# Designing a minibinder for an ArnR1-like winged helix domain

The target is an ArnR1-like winged helix-turn-helix domain-containing protein, and the sequence used here may cover just one domain of it.

Target sequence: MKTINHLLYGTHPKTNKIKDRTMRIVKFLKENGGKLDANELEEKIGVSRIERPSMFYKPLAALKEWDLVQSHKKVEFDANGKRRFKTTYELTTEMFFHHIQKTLLEKCKTELEMI

The binder is a 73-residue minibinder with three helices.

Starting design: DEARLDALVRREVRRLARPGDNINEVTEAVLDLALMQAEDPDIFATPEPVEEFVRIARRLARRYRRAARRERQ

Modelled complex:
Amino acid sequence: MKTINHLLYGTHPKTNKIKDRTMRIVKFLKENGGKLDANELEEKIGVSRIERPSMFYKPLAALKEWDLVQSHKKVEFDANGKRRFKTTYELTTEMFFHHIQKTLLEKCKTELEMI
Amino acid sequence: DEARLDALVRREVRRLARPGDNINEVTEAVLDLALMQAEDPDIFATPEPVEEFVRIARRLARRYRRAARRERQ
């Protein structure tokens, strides 16, 4: 679990809480078929995204930056039949692997060529 | 569509940003919260709903920054 977190946040001990929360999000997504809506994820994390928004959104933004998670807007219907949008989060491990290959591998090749 | 709304929110977040703000974090929060608060699902169809969405996004971006500063303790 350390390697993914080190890619996202570096190795500084100050980020240990967000590192743990980030891997919990990945685990919750994996355990639930790779997809959860924001309300379900909020319940599993145990923090209100209204009251503690950075605790919820910061790890998700990092996961999206690395293409390990994607967010989607889906239409749902409420009890009155009105259309609403909801956010769903999807675990996208293949996109993450591609991101690593394209960014890290290619950068290392370029750096070695320049030595 | 989703890419257009992300771009609109990201633009507003950048305009309001202060040093040290995490643009990606704020954009994610504002987009999610603004869509939760929007009562008209046709926000893509006309300029009027888009302008309302942008107003909501600005308000949420300011609120988010205040909340995030309190959490940094």

The site on the target includes a helix carrying P53, S54, Y57, K58 and K64, the preceding loop from R49 to R52, and strands carrying K73, R83, R84, F85, T87 and Y89. It mixes positive charges with aromatic rings. The starting binder lays its second helix across this surface, with further contacts from its other helices and a loop.

A script picks the substitutions, and each step applies them to the best design so far. Every structure and outcome here is computed rather than measured, with each effect judged by comparing predicted interfaces.

## Step 1: P41G

In silico, the P41G variant's affinity improves greatly over the starting design. Binder P41, in the loop after helix 2, only grazes target R83 and F85, and glycine makes no lasting contact. Elsewhere, binder E28 gains a hydrogen bond to target S71, while binder E25 trades target S54 and Y57 for A61.

A more flexible loop may let the binder settle differently, but the contacts do not clearly explain so large a gain. P41G is carried forward.

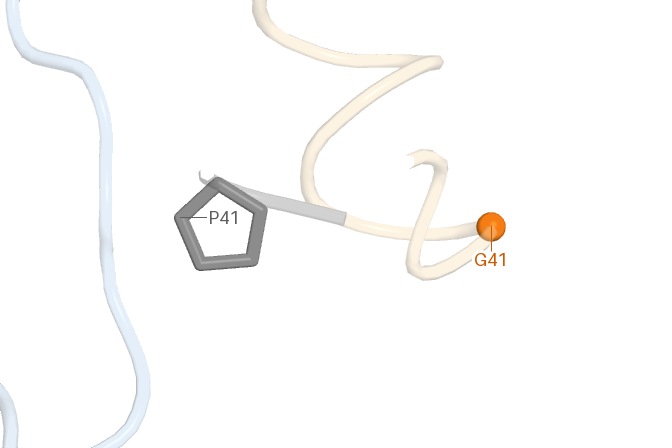
P41G, with the old binder laid onto the new pose, the old side chain in gray and the new in orange; target residues, blue in close-ups, are too distant to appear here. The close-ups each come from a single predicted structure, whose polar contacts are dashed; the text counts only contacts that most of the models share.

## Step 2: E2D, E28H, E39W and Y64V

With these four substitutions present, the binder's hold is predicted to loosen sharply, and no reliable bound arrangement emerges. Beforehand, binder E2 rests against target H72 and K73, binder E28 forms salt bridges with target K64 and K73, and binder E39 pairs with target R84. Binder Y64 covers target P53, S54 and Y57.

Removing acids from a positively charged site while shrinking an aromatic contact could hurt in several ways, and no single change can be blamed. The variant is set aside.

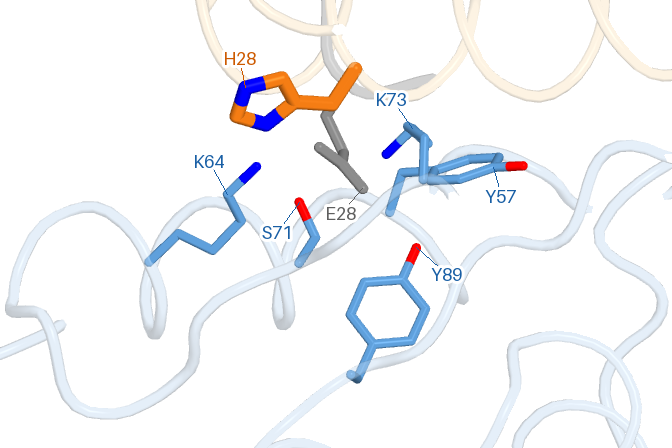
E28H laid onto the earlier design's pose, beside target Y57, K64, S71, K73 and Y89.

## Step 3: E71Y

Following E71Y, the binder is expected to bind far more weakly, and it cannot be placed on the target with confidence. Binder E71, near the end of helix 3, lies against target R52, P53 and S54 and hydrogen bonds to the backbone of S54 and M55.

A carboxylate suits the exposed backbone NH groups near the start of a helix, a role that bulky, neutral tyrosine probably cannot fill. E71 stays.

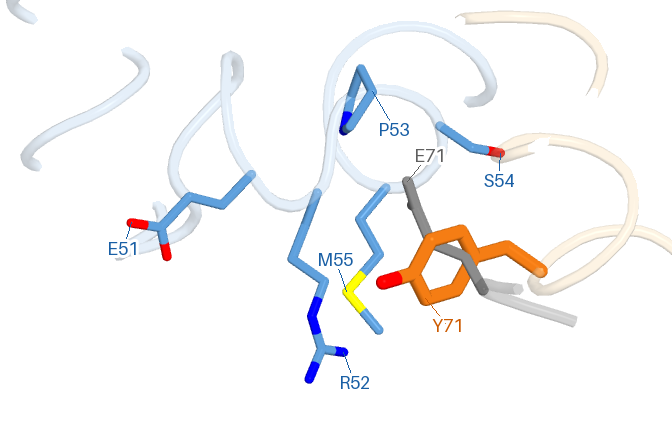
E71Y laid onto the earlier design's pose, with target E51 through M55.

## Step 4: A29G

For predicted binding, A29G is beneficial. Binder A29 in helix 2 presses its methyl group against target Y57, whereas glycine only brushes the ring. Binder E25 regains its hydrogen bond to target S54 and its contact with Y57, leaving A61. Binder L33 loses contact with target Y57, and binder E28 loses its bond to target S71.

Glycine usually destabilizes a helix, but here the extra room may help E25 seat itself. A29G is kept.

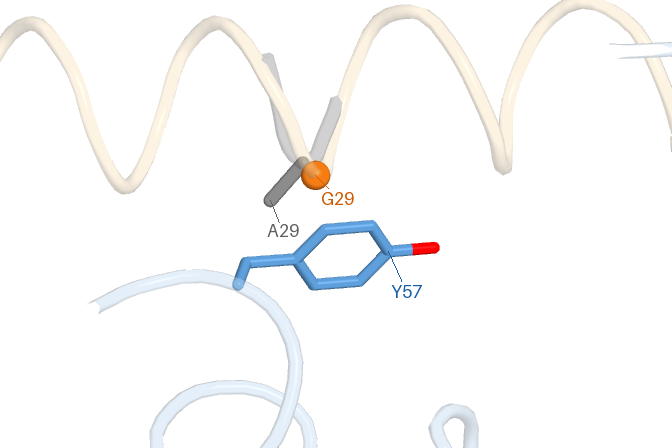
A29G next to target Y57.

## Step 5: E28M, D32L and R63N

This trio leaves predicted affinity far below that of the best design so far, with no dependable model of the complex. In helix 2, binder E28 had a salt bridge to target K64 and a hydrogen bond to Y89. Binder D32 had a salt bridge to target R49 and hydrogen bonds to Y57 and T87. Binder R63 had no stable contact.

Methionine and leucine cannot reproduce that polar network, which is the likely problem, though the changes are not tested separately. None is kept.

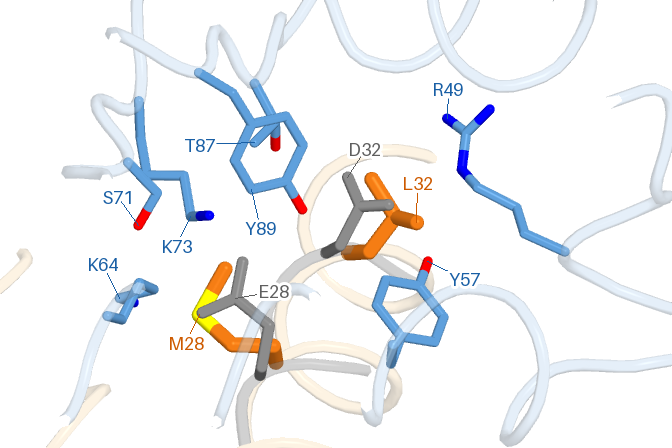
D32L and E28M laid onto the earlier design's pose, among target R49, Y57, K64, T87 and Y89.

## Step 6: E25D

In silico, the E25D variant's affinity falls steeply relative to the best design so far. Binder E25 in helix 2 hydrogen bonds to target S54 and lies along S54, Y57 and K58. Aspartate touches only K58, and target P53 also loses its backbone hydrogen bond with binder Y64 and its contact with binder E71.

The charge is unchanged and the side chain is one carbon shorter, so reach appears to matter. E25 stays.

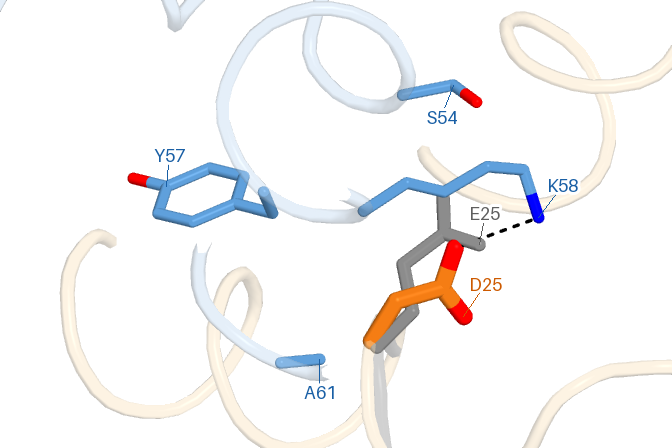
E25D with target S54, Y57, K58 and A61.

## Step 7: E71K

With E71K present, the binder's hold is predicted to loosen greatly, and its position on the target becomes uncertain. Binder E71 had been hydrogen bonding to the backbone of target S54 and M55. Lysine cannot accept those bonds and would bring a positive charge near target R52, either of which could explain the loss. The substitution is dropped.

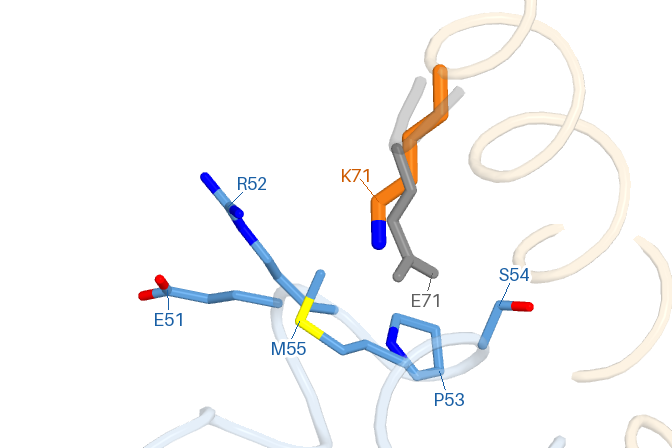
E71K laid onto the earlier design's pose, near target R52, P53, S54 and M55.

## Step 8: M36R, G41P and R65L

Following these substitutions, the binder is predicted to bind more strongly. Binder M36 in helix 2 only skimmed target R49. The new arginine hydrogen bonds to target N39, although it sits close to R49's like charge. Binder positions 41 and 65 make no steady contact before or after, but binder D40 and D42 gain salt bridges to target K82 and R83, respectively.

Those bridges may contribute, but no one substitution can take the credit. All three are carried forward, undoing step 1 and suggesting that glycine's value at 41 depends on its surroundings.

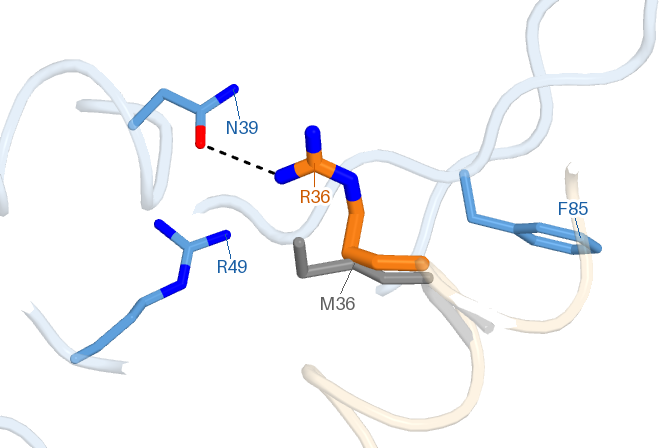
M36R with target N39, R49 and F85.

## Step 9: E28L, D32Q and L35F

For modelled binding, this combination is highly detrimental and yields no trustworthy pose. Leucine cannot keep binder E28's salt bridges to target K64 and K73, and glutamine lacks the charge that pairs binder D32 with target R49. Phenylalanine adds bulk where binder L35 fits against target K73 and F85.

As in step 5, losing both acids is a plausible cause, though crowding may add to it. The variant is discarded.

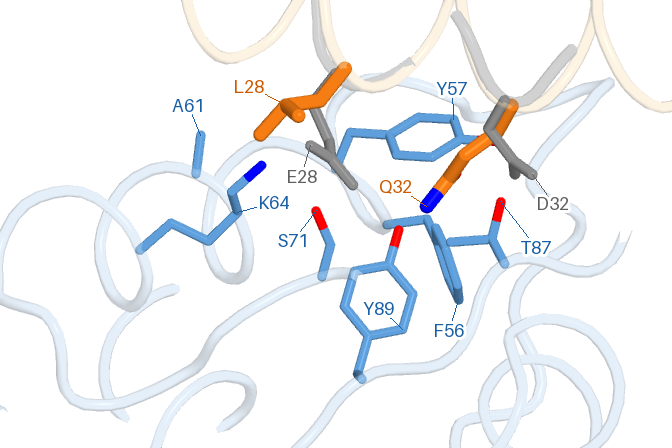
E28L and D32Q laid onto the earlier design's pose, with target Y57, K64, T87 and Y89.

## Step 10: Y64F

Y64F leaves predicted affinity about level with the best design so far. Binder Y64 in helix 3 hydrogen bonds to the backbone of target P53 and nestles against P53 and Y57. Phenylalanine keeps the packing without the bond, and binder E28's salt bridge to target K73 also lapses.

The ring seems to matter more than its hydroxyl. With nothing gained, Y64 stays.

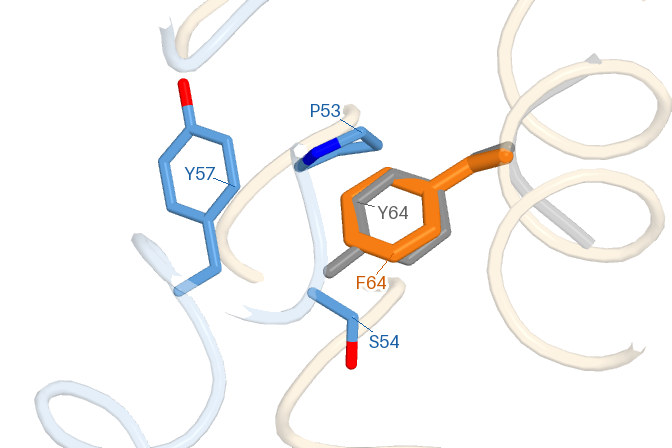
Y64F beside target P53, S54 and Y57.

## Step 11: R36K, D42N and E71K

In silico, this variant's affinity declines relative to the best design so far. Binder R36 had bonded to target N39, binder D42 had paired with target R83, and binder E71 had leaned on target S54. None of the replacements holds a contact.

The salt bridges from binder E28 and D40 to target K73 and K82 also go, as does binder F44's contact with target F85. A new hydrogen bond from binder A38's backbone to target R83 apparently cannot compensate. None of the three is kept.

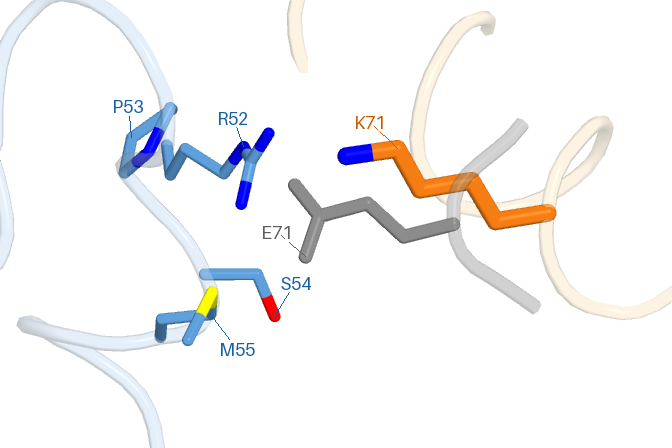
E71K with target R52, P53, S54 and M55.

## Step 12: A67R

With A67R present, the binder's hold is expected to stay about the same. Binder A67 in helix 3 touches target P53. Arginine keeps that contact and adds hydrogen bonds to the backbone of target I50 and E51.

Meanwhile, binder R36 loses its bond to target N39 and binder E71 leaves target S54, so gains and losses may cancel. A67R is not adopted at this step.

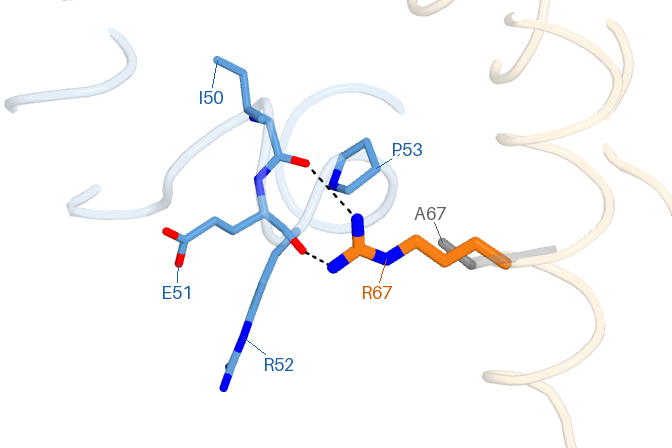
A67R with target I50, E51, R52 and P53.

## Step 13: L31D, L35E, Y64F and E71R

Following these four changes, the binder is predicted to bind far more weakly, with no convincing placement on the target. Binder L31 and L35 had rested on target K73, with L35 also meeting F85. Acids might seem natural partners for lysine, but these leucines probably use its hydrocarbon stem.

Y64F alone was neutral, so suspicion falls on the lost leucines and on E71R, which reverses a charge beside target S54. The variant is set aside.

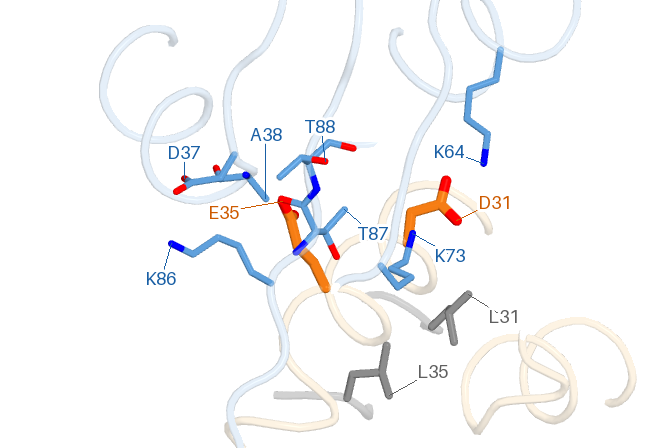
L35E and L31D laid onto the earlier design's pose, near target K64, K73, K86 and T87.

## Step 14: L35I

For predicted binding, L35I is detrimental. Isoleucine still meets target K73 and F85, but binder E28 loses its contact with target Y57 and its salt bridge to K73. Binder R36 gives up its bond to target N39 and lies against R49.

Isoleucine branches closer to the backbone than leucine, which may shift how helix 2 sits. L35 stays.

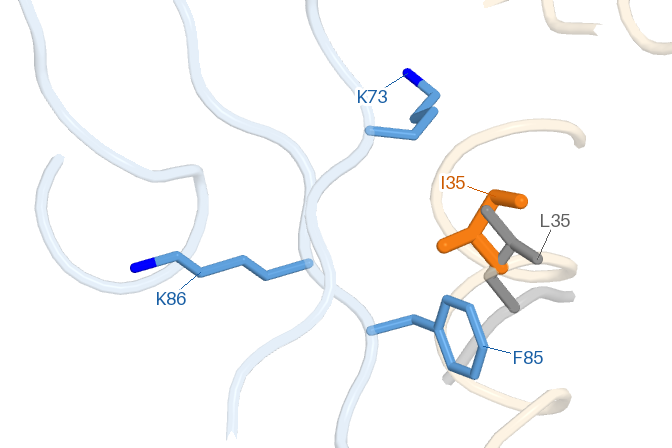
L35I with target K73, F85 and K86.

## Step 15: E25Y

E25Y leaves computed affinity greatly diminished against the best design so far. Tyrosine still touches target S54, Y57 and K58 but lacks glutamate's hydrogen bond to S54. Binder E71 now bonds to that serine instead of packing against it, and binder E28 loses its bridge to target K73.

Together with E25D, this suggests that the position needs both glutamate's length and its carboxylate. E25 stays.

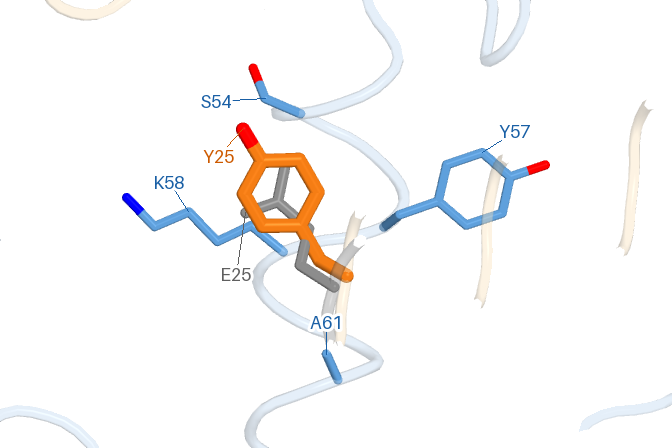
E25Y with target S54, Y57, K58 and A61.

## Step 16: E25R, E28Y, L33N and E71K

In silico, this variant's affinity drops far below the best design so far, and no bound pose is credible. Binder L33 had only light contact with target R49, I50 and Y57. The other changes remove the binder's acids beside target S54, K58, K64 and K73, turning two of them positive.

A charge mismatch with this basic surface is a reasonable reading, though individual effects cannot be separated. Nothing is carried forward.

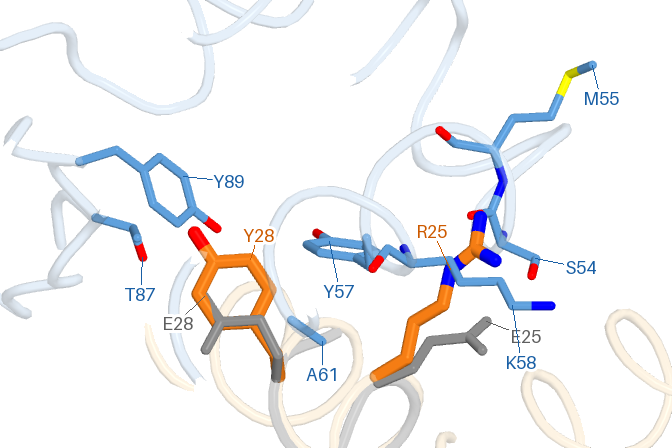
E28Y and E25R laid onto the earlier design's pose, with target S54, Y57, K58 and Y89.

## Step 17: E12L, A38V, P49R and A67R

With these four substitutions present, the binder's hold is predicted to tighten. Binder R67 keeps alanine's contact with target P53 and bonds to the backbone of I50. Binder V38 grazes target R84, where alanine had no steady contact, and binder positions 12 and 49 stay off the interface.

Binder P41 now settles against target V75 and R83, and binder D32 against target T87. Binder R36 and E39 lose their links to target N39 and R84, respectively. Since A67R alone was neutral, the gain presumably involves the other changes, perhaps through the loop's shape. All four are kept.

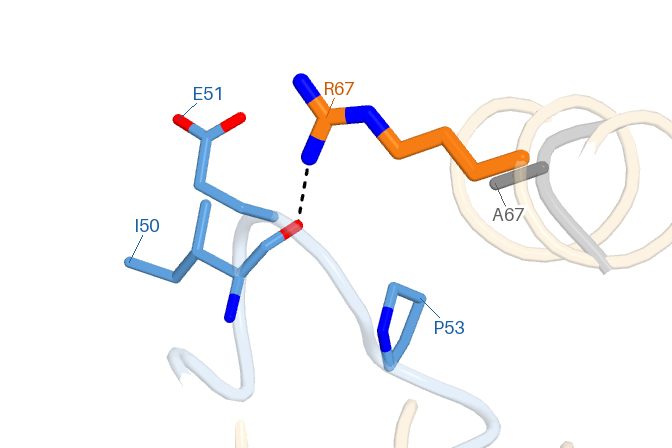
A67R with target I50, E51 and P53.

## Step 18: E25D, L33F, L35F and R67K

Following these substitutions, the binder is expected to bind far more weakly, and its pose is unresolved. Binder E25 and R67 had hydrogen bonded to target S54 and I50, while binder L33 and L35 had fitted against target Y57, K73 and F85.

E25D was very damaging alone and may suffice here, although the larger rings and shorter lysine could contribute. The variant is dropped.

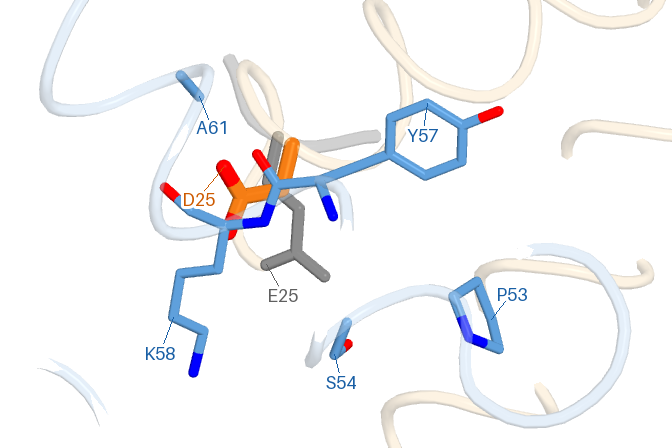
E25D laid onto the earlier design's pose, with target P53, S54, Y57, K58 and A61.

## The final design

The overall best design comes from step 17 and carries E12L, A29G, M36R, A38V, P49R, R65L and A67R. Its interface is modelled with confidence, and its predicted binding is far better than the starting design's.

Final sequence: DEARLDALVRRLVRRLARPGDNINEVTEGVLDLALRQVEDPDIFATPERVEEFVRIARRLARRYLRRARRERQ

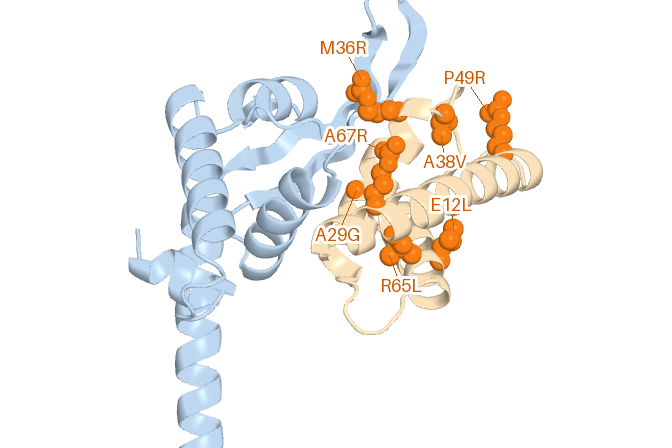
The final complex, with the target in pale blue, the binder in pale orange and side chains that differ from the start as orange spheres.

## What this target wants from a binder

The predictions favor an acidic face on binder helix 2. The clearest case is glutamate at 25, reaching target S54, Y57 and K58. Binder E28 pairs with target K64 and K73, and binder D32 with target R49, though these two were only replaced alongside other changes. Beside them, the models favor glycine over alanine at 29, next to target Y57, and leucines at 31 and 35 against the target's strands. At 35, even isoleucine costs predicted affinity.

On helix 3, tyrosine or phenylalanine at binder position 64 covers target P53 and Y57. Arginine at 67 reaches the target's loop backbone but brings no predicted gain alone. Glutamate is the safest choice at 71: every variant replacing it fares worse, although it has no steady contact in the final model. The binder's loop adds packing against target V75, R83 and F85, with preferences that seem to depend on context.

The predictions argue against removing or reversing the acids at binder positions 25, 28, 32 and 71, shortening or enlarging E25, and putting charged or bulkier residues in place of the interface leucines.